Biochemist: This site on HNS binding protein mixes greasy helical surfaces with charged and polar side chains. How does a nanobody cover the former while accommodating the latter?

The target is: MAMTKRAIVSFNLKAVLPTDQEEFIIKGLRELAKDVHSGEINPDGKQRHMLTLWLTEGMDAVIEFVLRDSFRSTIKEAVQEYSDAEFFSVSPATVRFKQ

The starting binder is: QVQLQESGGGLVQAGGSLRLSCAKSGRTFGIKTIGWFRQAPGKEREFVAAIGWDYVLPNYADSVKGRFTILRDKGMNTAYLQMNSLEPEDTAVYYCAADRRLFSTNPETYFWGQGTQVTVSS

Here is the predicted structure of the unmutated complex.
Amino acid sequence: MAMTKRAIVSFNLKAVLPTDQEEFIIKGLRELAKDVHSGEINPDGKQRHMLTLWLTEGMDAVIEFVLRDSFRSTIKEAVQEYSDAEFFSVSPATVRFKQ
Amino acid sequence: QVQLQESGGGLVQAGGSLRLSCAKSGRTFGIKTIGWFRQAPGKEREFVAAIGWDYVLPNYADSVKGRFTILRDKGMNTAYLQMNSLEPEDTAVYYCAADRRLFSTNPETYFWGQGTQVTVSS
């Protein structure tokens, strides 16, 4: 019979988005909108969500979405990369931005 | 390490189109950006286009805006560069590049493919 341990790991994180990376995201949104409008691409659900956020809630919401998505992906990938990943599983990370 | 394999280069007439592919394999952990740089003879390697692997936002150099489209297929671990309205100035070796950072400008963190030649004749 195996032993199982369950834990919650919480930490505070400060993200400083350099001006060039913020500008890159803004340019990316403009290029995505152009490509979708011209029919060059059929946007996936994530792309549609970002465009909708931009129109309805503004750039700050898009940046938070990108950061949350990246944090969740990175944590999941880290667990999958280690040789003892069979010992660990992780739920999608909860990310709350402070006001 | 991550391995990047480019394909799709070749010779094309001005005004024509090509589609480049870059497949990633091996240790793909943490790759957040995949894109393309190019280097013409006697010139420095320059940015062409990139796309966020997870969040799927594209970015383009000014010289290719409106003509090139970058796409990614997560299931195939592949990025594509659709190049339309090619000009002789687009002649270069095109390198696939990958980065663990969200839009890093530091080339020391890039992983590079071997390159594929694109030649645009008049």

Structural biologist: All structures and binding changes here are computed predictions, not measurements. Numbering runs sequentially along each chain, without an antibody scheme. Each step is compared with the parent sequence, the best binder so far.

Biochemist: Binder Val56, in CDR2, rests against target Gln47. Is valine 56 to arginine likely to harm binding?

Structural biologist: No, it is predicted to help, and joins the parent sequence. Arg56 forms a salt bridge with target Asp44 and hydrogen-bonds to Gln47, while binder Tyr55 gains contacts. Added reach and positive charge probably suit this polar patch.

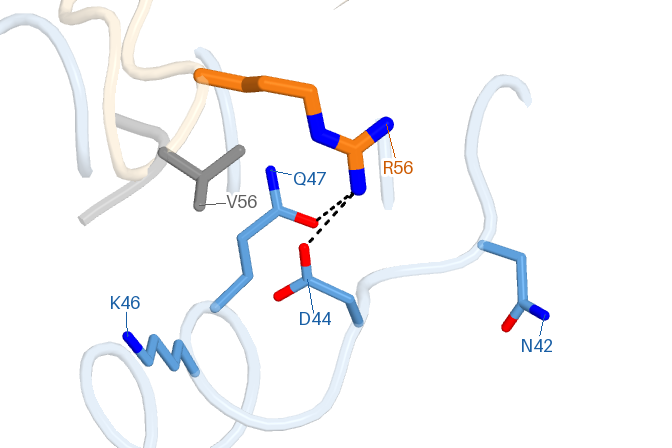
Valine 56 to arginine, old side chain gray and new orange, with target residues including Asp44 and Gln47 in blue. Dashes in these pictures mark polar contacts in a single prediction; the text counts only contacts that most of the models share.

Biochemist: Say we engineer threonine 33 to valine, aspartate 54 to glutamate and arginine 101 to histidine. Thr33 touches target Phe24, Arg101 touches target Gln21, and Asp54 has no stable partner. Gain, loss or no real change?

Structural biologist: A predicted loss. Glu54 pairs with target Lys46 but approaches the negative Asp69, while Val33 and His101 disengage. Repulsion and lost packing may outweigh the salt bridge.

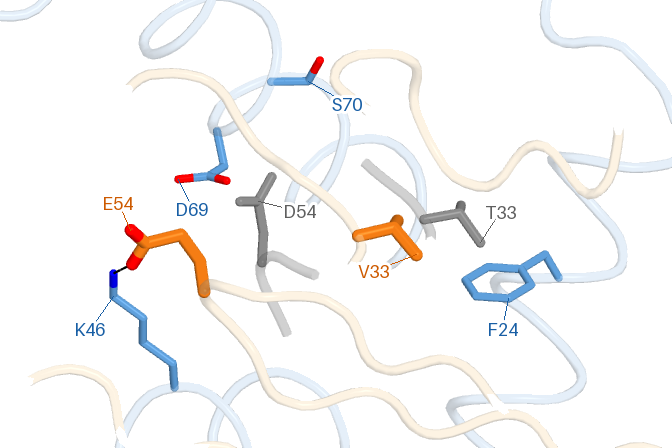
Aspartate 54 to glutamate and threonine 33 to valine, with target Phe24, Lys46 and Asp69.

Biochemist: Leu102, in CDR3, lies against target Gln21 and Ile25. What consequence does leucine 102 to phenylalanine have?

Structural biologist: Predicted binding weakens. The ring keeps target Gln21, loses Ile25 and reaches Leu17, Val66, Leu67 and Ser70. These broader contacts don't readily explain the decline.

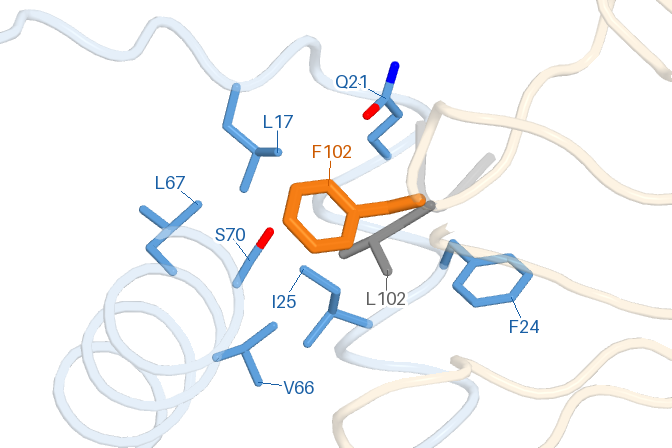
Leucine 102 to phenylalanine, with target Leu17, Gln21, Ile25 and Val66.

Biochemist: Neighbouring Phe103 touches target Phe24. What's the outcome of leucine 102 to phenylalanine together with phenylalanine 103 to threonine?

Structural biologist: A predicted improvement, and both carry forward. Phe102 reaches the same patch, now including target Ile25, and Thr103 meets target Gln21 and Phe24. Threonine makes the difference from the previous step, perhaps because a smaller neighbour lets the ring settle.

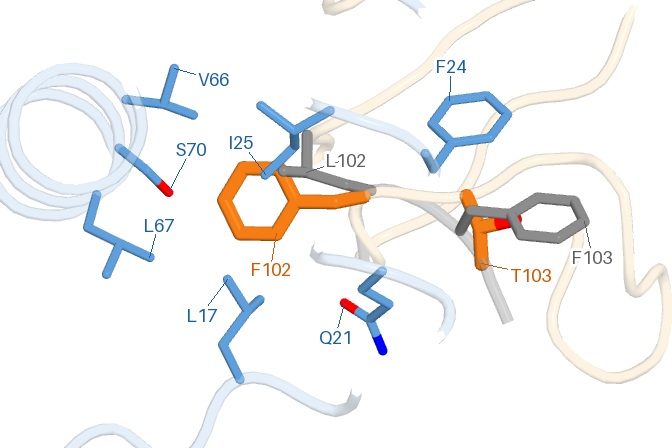
Leucine 102 to phenylalanine and phenylalanine 103 to threonine, with target Gln21, Phe24 and Ile25.

Biochemist: Arg101 leans on target Gln21. True or false: arginine 101 to glycine would outperform the parent sequence.

Structural biologist: False, it is expected to underperform. Gly101 only grazes Gln21. Removing the side chain probably sacrifices packing and may loosen the loop.

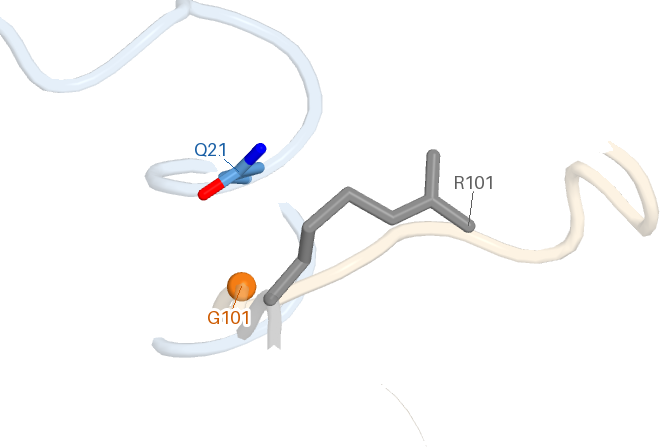
Arginine 101 to glycine, with target Gln21.

Biochemist: Asp54 now hydrogen-bonds to target Lys46 and Ser73, near Asp69 and Glu77; binder Gly52 and Thr105 lack steady partners. Are glycine 52 to serine, aspartate 54 to asparagine and threonine 105 to phenylalanine favourable together?

Structural biologist: Yes, the prediction is favourable, and all three stay. Ser52 brushes target Phe24, Asn54 brushes target Ser73, and Phe105 has no lasting contact. Binder Tyr55 recovers hydrogen bonds to target Gln47 and Asp69. Removing a negative charge near target acids may help, though no substitution is isolated.

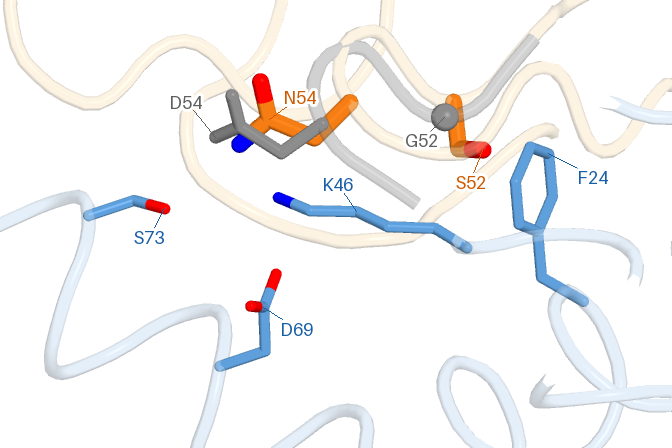
Aspartate 54 to asparagine and glycine 52 to serine, with target Phe24, Asp69 and Ser73.

Biochemist: Gly30's backbone bonds to target Glu77, Leu57 nestles among target Ile25, Gly28, Leu29, Leu32 and Met50, and Arg101 meets target Gln21. Are glycine 30 to arginine, leucine 57 to isoleucine and arginine 101 to aspartate likely to be harmful?

Structural biologist: Yes, severely so in the prediction. No reliable binding arrangement emerges, so contacts cannot identify the cause.

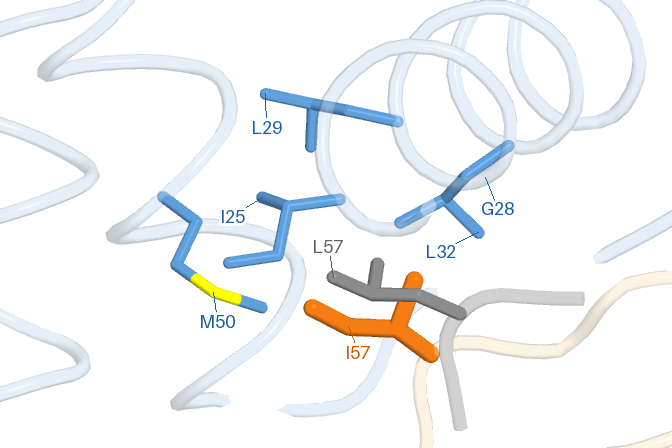
Leucine 57 to isoleucine, with target Ile25, Leu29 and Leu32.

Biochemist: Say we introduce glycine 30 to tyrosine and phenylalanine 102 to asparagine. Gly30 bonds to target Glu77, and Phe102 covers target Gln21, Ile25 and Val66. Gain, loss or no change?

Structural biologist: A large predicted loss. Tyr30 finds no stable partner, and Asn102 merely skims target Gln21 and Phe24. A small amide probably covers this greasy patch poorly, and the lost backbone bond may also matter.

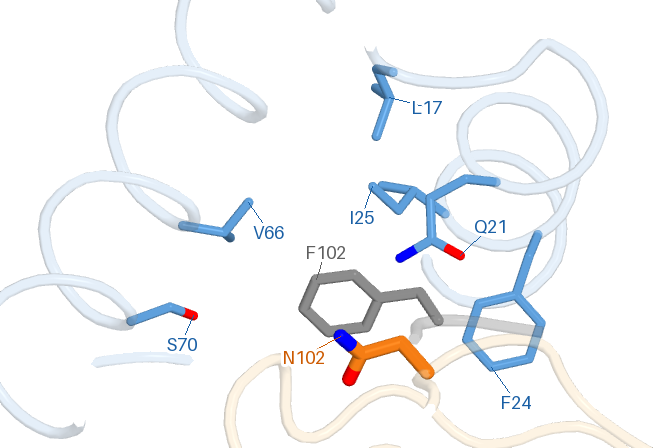
Phenylalanine 102 to asparagine, with target Gln21, Ile25 and Val66.

Biochemist: Binder Ala50 and Ser104 both touch target Phe24. What follows from alanine 50 to tyrosine with serine 104 to tyrosine?

Structural biologist: Predicted binding becomes much weaker, and the binder cannot be placed with confidence. Two large rings may crowd Phe24 where small side chains fit.

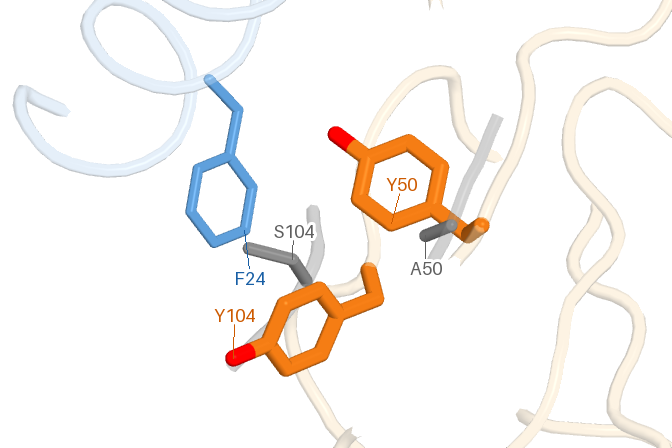
Alanine 50 to tyrosine and serine 104 to tyrosine, with target Phe24.

Biochemist: Gly30 bonds to target Glu77, Arg56 to target Asp44 and Gln47, and Asn59 to target Phe24's backbone. What's the outcome of glycine 30 to tyrosine, arginine 56 to glutamine and asparagine 59 to serine?

Structural biologist: A reduction in modelled binding. Tyr30 disengages, Gln56 replaces the salt bridge with a hydrogen bond, and Ser59 touches Phe24 without bonding to its backbone. Any of these polar losses could contribute.

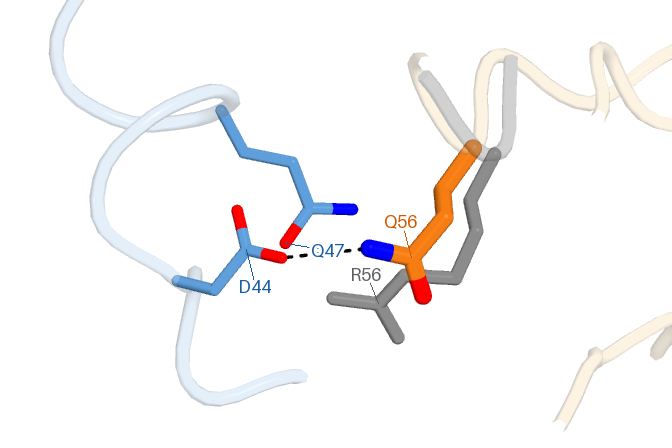
Arginine 56 to glutamine, with target Asp44 and Gln47.

Biochemist: Tyr55 lies against target Lys46, Met50 and Val66 and hydrogen-bonds to Gln47, Asp69 and Ser70. Binder Phe29 touches target Glu77 and Ala78, and Phe102 covers its greasy patch. True or false: phenylalanine 29 to leucine, tyrosine 55 to threonine and phenylalanine 102 to proline would beat the parent sequence.

Structural biologist: False, the variant is predicted to underperform. Leu29 keeps only Glu77, Thr55 keeps only Met50, and Pro102 hardly reaches target Gln21 and Ser70. The smaller replacements probably leave too much surface uncovered.

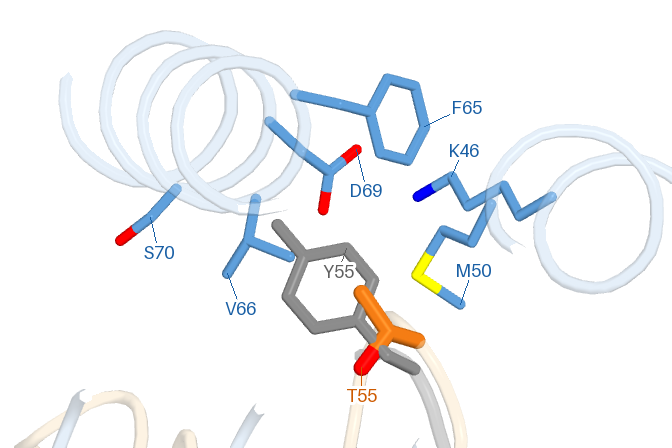
Tyrosine 55 to threonine, with target Met50, Val66 and Asp69.

Biochemist: With Phe29, Tyr55 and Asn59 making the contacts already described, is combining phenylalanine 29 to tyrosine, tyrosine 55 to arginine and asparagine 59 to valine favourable?

Structural biologist: No, it is computed to be strongly unfavourable, with no dependable complex to inspect. Arginine may suit Tyr55's partly greasy surroundings poorly, and valine's side chain cannot hydrogen-bond, but both explanations are conjecture.

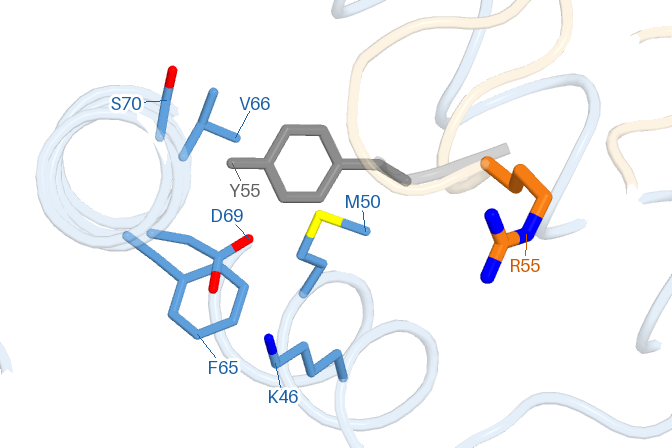
Tyrosine 55 to arginine, with target Lys46, Met50 and Asp69.

Biochemist: Lys32 grazes target Ser70 and Thr74, Pro58 sits against target Gly28 and Glu31, and Arg101 meets target Gln21. Are lysine 32 to leucine, proline 58 to alanine and arginine 101 to glycine likely to hurt?

Structural biologist: Yes, harm is predicted. Leu32 settles against Ser70, but Ala58 and Gly101 retain only glancing contacts. Gly101 is unfavourable alone in an earlier parent sequence, making it a plausible contributor.

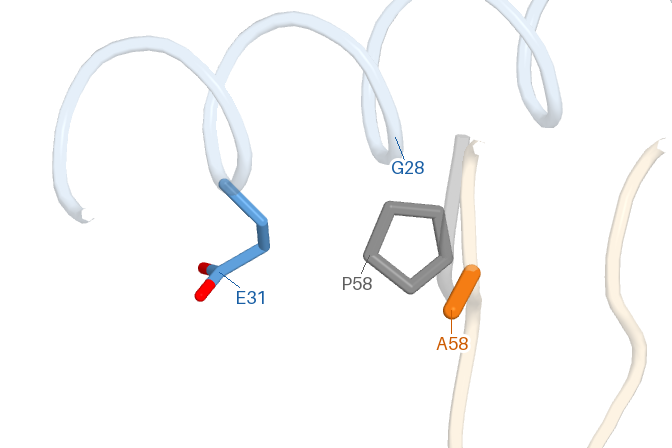
Proline 58 to alanine, with target Gly28 and Glu31.

Biochemist: Say we combine arginine 56 to glycine, proline 58 to alanine and threonine 103 to methionine. Arg56 and Pro58 have their usual partners, while Thr103 now only brushes target Asp20 and Phe24. Gain, loss or no change?

Structural biologist: No real change is predicted, so the parent sequence stays. Gly56 loses the salt bridge and Ala58 makes faint contacts, while Met103 rests on Phe24. That packing may compensate, or the salt bridge may matter less than it appears to.

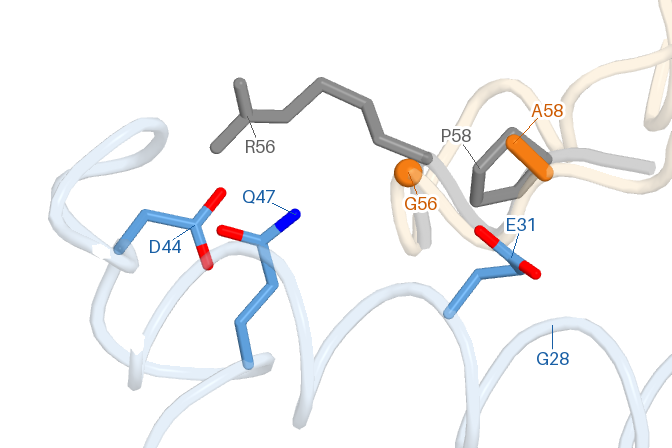
Proline 58 to alanine and arginine 56 to glycine, with target Gly28, Glu31, Asp44 and Gln47.

Biochemist: In CDR1, Arg27 forms a salt bridge with target Glu81, and Phe29 touches target Glu77 and Ala78; binder Ser104 meets target Phe24. What consequence do arginine 27 to leucine, phenylalanine 29 to tyrosine and serine 104 to threonine have?

Structural biologist: Predicted binding strengthens, and all three enter the parent sequence. Leu27 gives up the salt bridge, but Tyr29 adds packing and a backbone hydrogen bond with Glu81, which also bonds to binder Thr28. Thr104 keeps Phe24. A closer CDR1 fit may explain the joint gain.

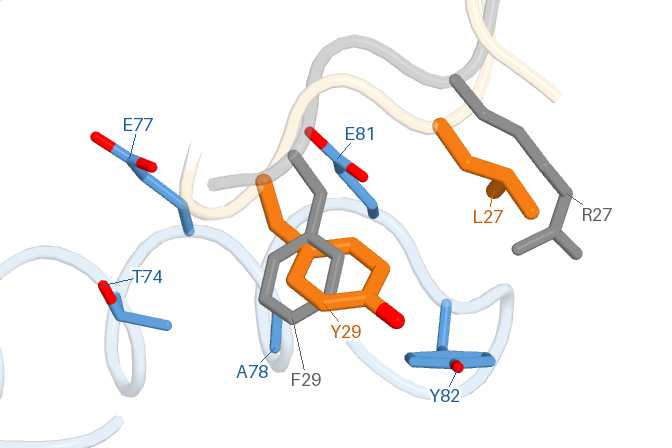
Phenylalanine 29 to tyrosine and arginine 27 to leucine, with target Glu77, Ala78 and Glu81.

Biochemist: Leu57 sits among target Ile25, Gly28, Leu29 and Leu32. What's the outcome of leucine 57 to asparagine?

Structural biologist: A large reduction in predicted binding. Asn57 keeps Gly28 and Leu32 but loses Ile25 and Leu29. Although similar in size to leucine, it probably pays heavily for shedding water in a hydrophobic pocket.

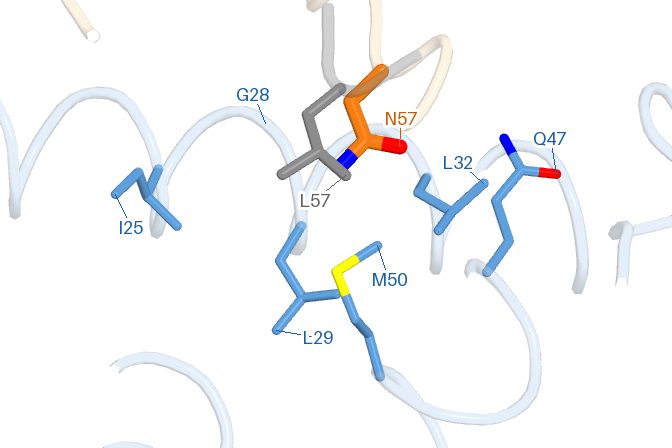
Leucine 57 to asparagine, with target Ile25, Gly28, Leu29 and Leu32.

Biochemist: Leu57 occupies that pocket, and Phe102 touches target Gln21, Phe24, Ile25 and Val66. True or false: leucine 57 to tyrosine with phenylalanine 102 to aspartate would outperform the parent sequence.

Structural biologist: False, it is predicted to fall far short, with no trustworthy placement. Tyrosine may overfill the pocket, and aspartate would bring charge to a greasy surface, but their effects cannot be separated.

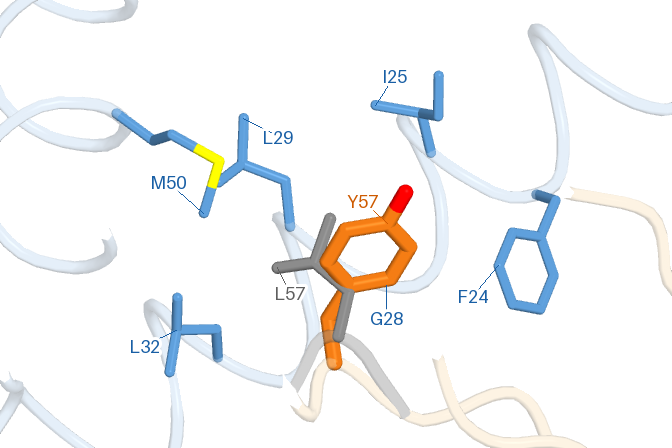
Leucine 57 to tyrosine, with target Ile25, Leu29, Leu32 and Met50.

Biochemist: Which design comes out best overall?

Structural biologist: The one carrying Leu27, Tyr29, Ser52, Asn54, Arg56, Phe102, Thr103, Thr104 and Phe105. It is predicted to bind far better than the starting binder, with moderate confidence in its interface.

Its sequence is: QVQLQESGGGLVQAGGSLRLSCAKSGLTYGIKTIGWFRQAPGKEREFVAAISWNYRLPNYADSVKGRFTILRDKGMNTAYLQMNSLEPEDTAVYYCAADRRFTTFNPETYFWGQGTQVTVSS

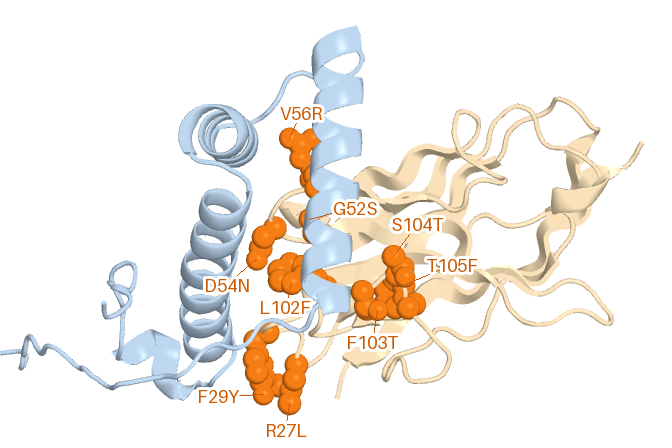
The final complex, target pale blue and binder pale orange, with side chains that differ from the start as orange spheres.

Biochemist: So what does this target want from a binder?

Structural biologist: The predictions favour a hydrophobic centre with well-placed polar groups around it. Binder Leu57 has the clearest support, fitting beside target Ile25 and Leu29. Binder Phe102 also covers Ile25, and does better with threonine than phenylalanine at position 103. Tyr55 offers a ring to target Met50 and Val66 and a hydrogen bond to Asp69.

Around that centre, they favour binder Thr28, Tyr29 and Gly30 along target Glu77 and Glu81, Asn59 bonding to target Phe24's backbone, and Arg101 against target Gln21. Binder Arg56 suits target Asp44 but appears dispensable in some combinations.

They argue against a polar residue at binder position 57 and glycine at 101. More tentatively, because the substitutions come in groups, they discourage negative charge at 54, bulk at 30, 50 and 104, and trading away the rings at 55 and 102.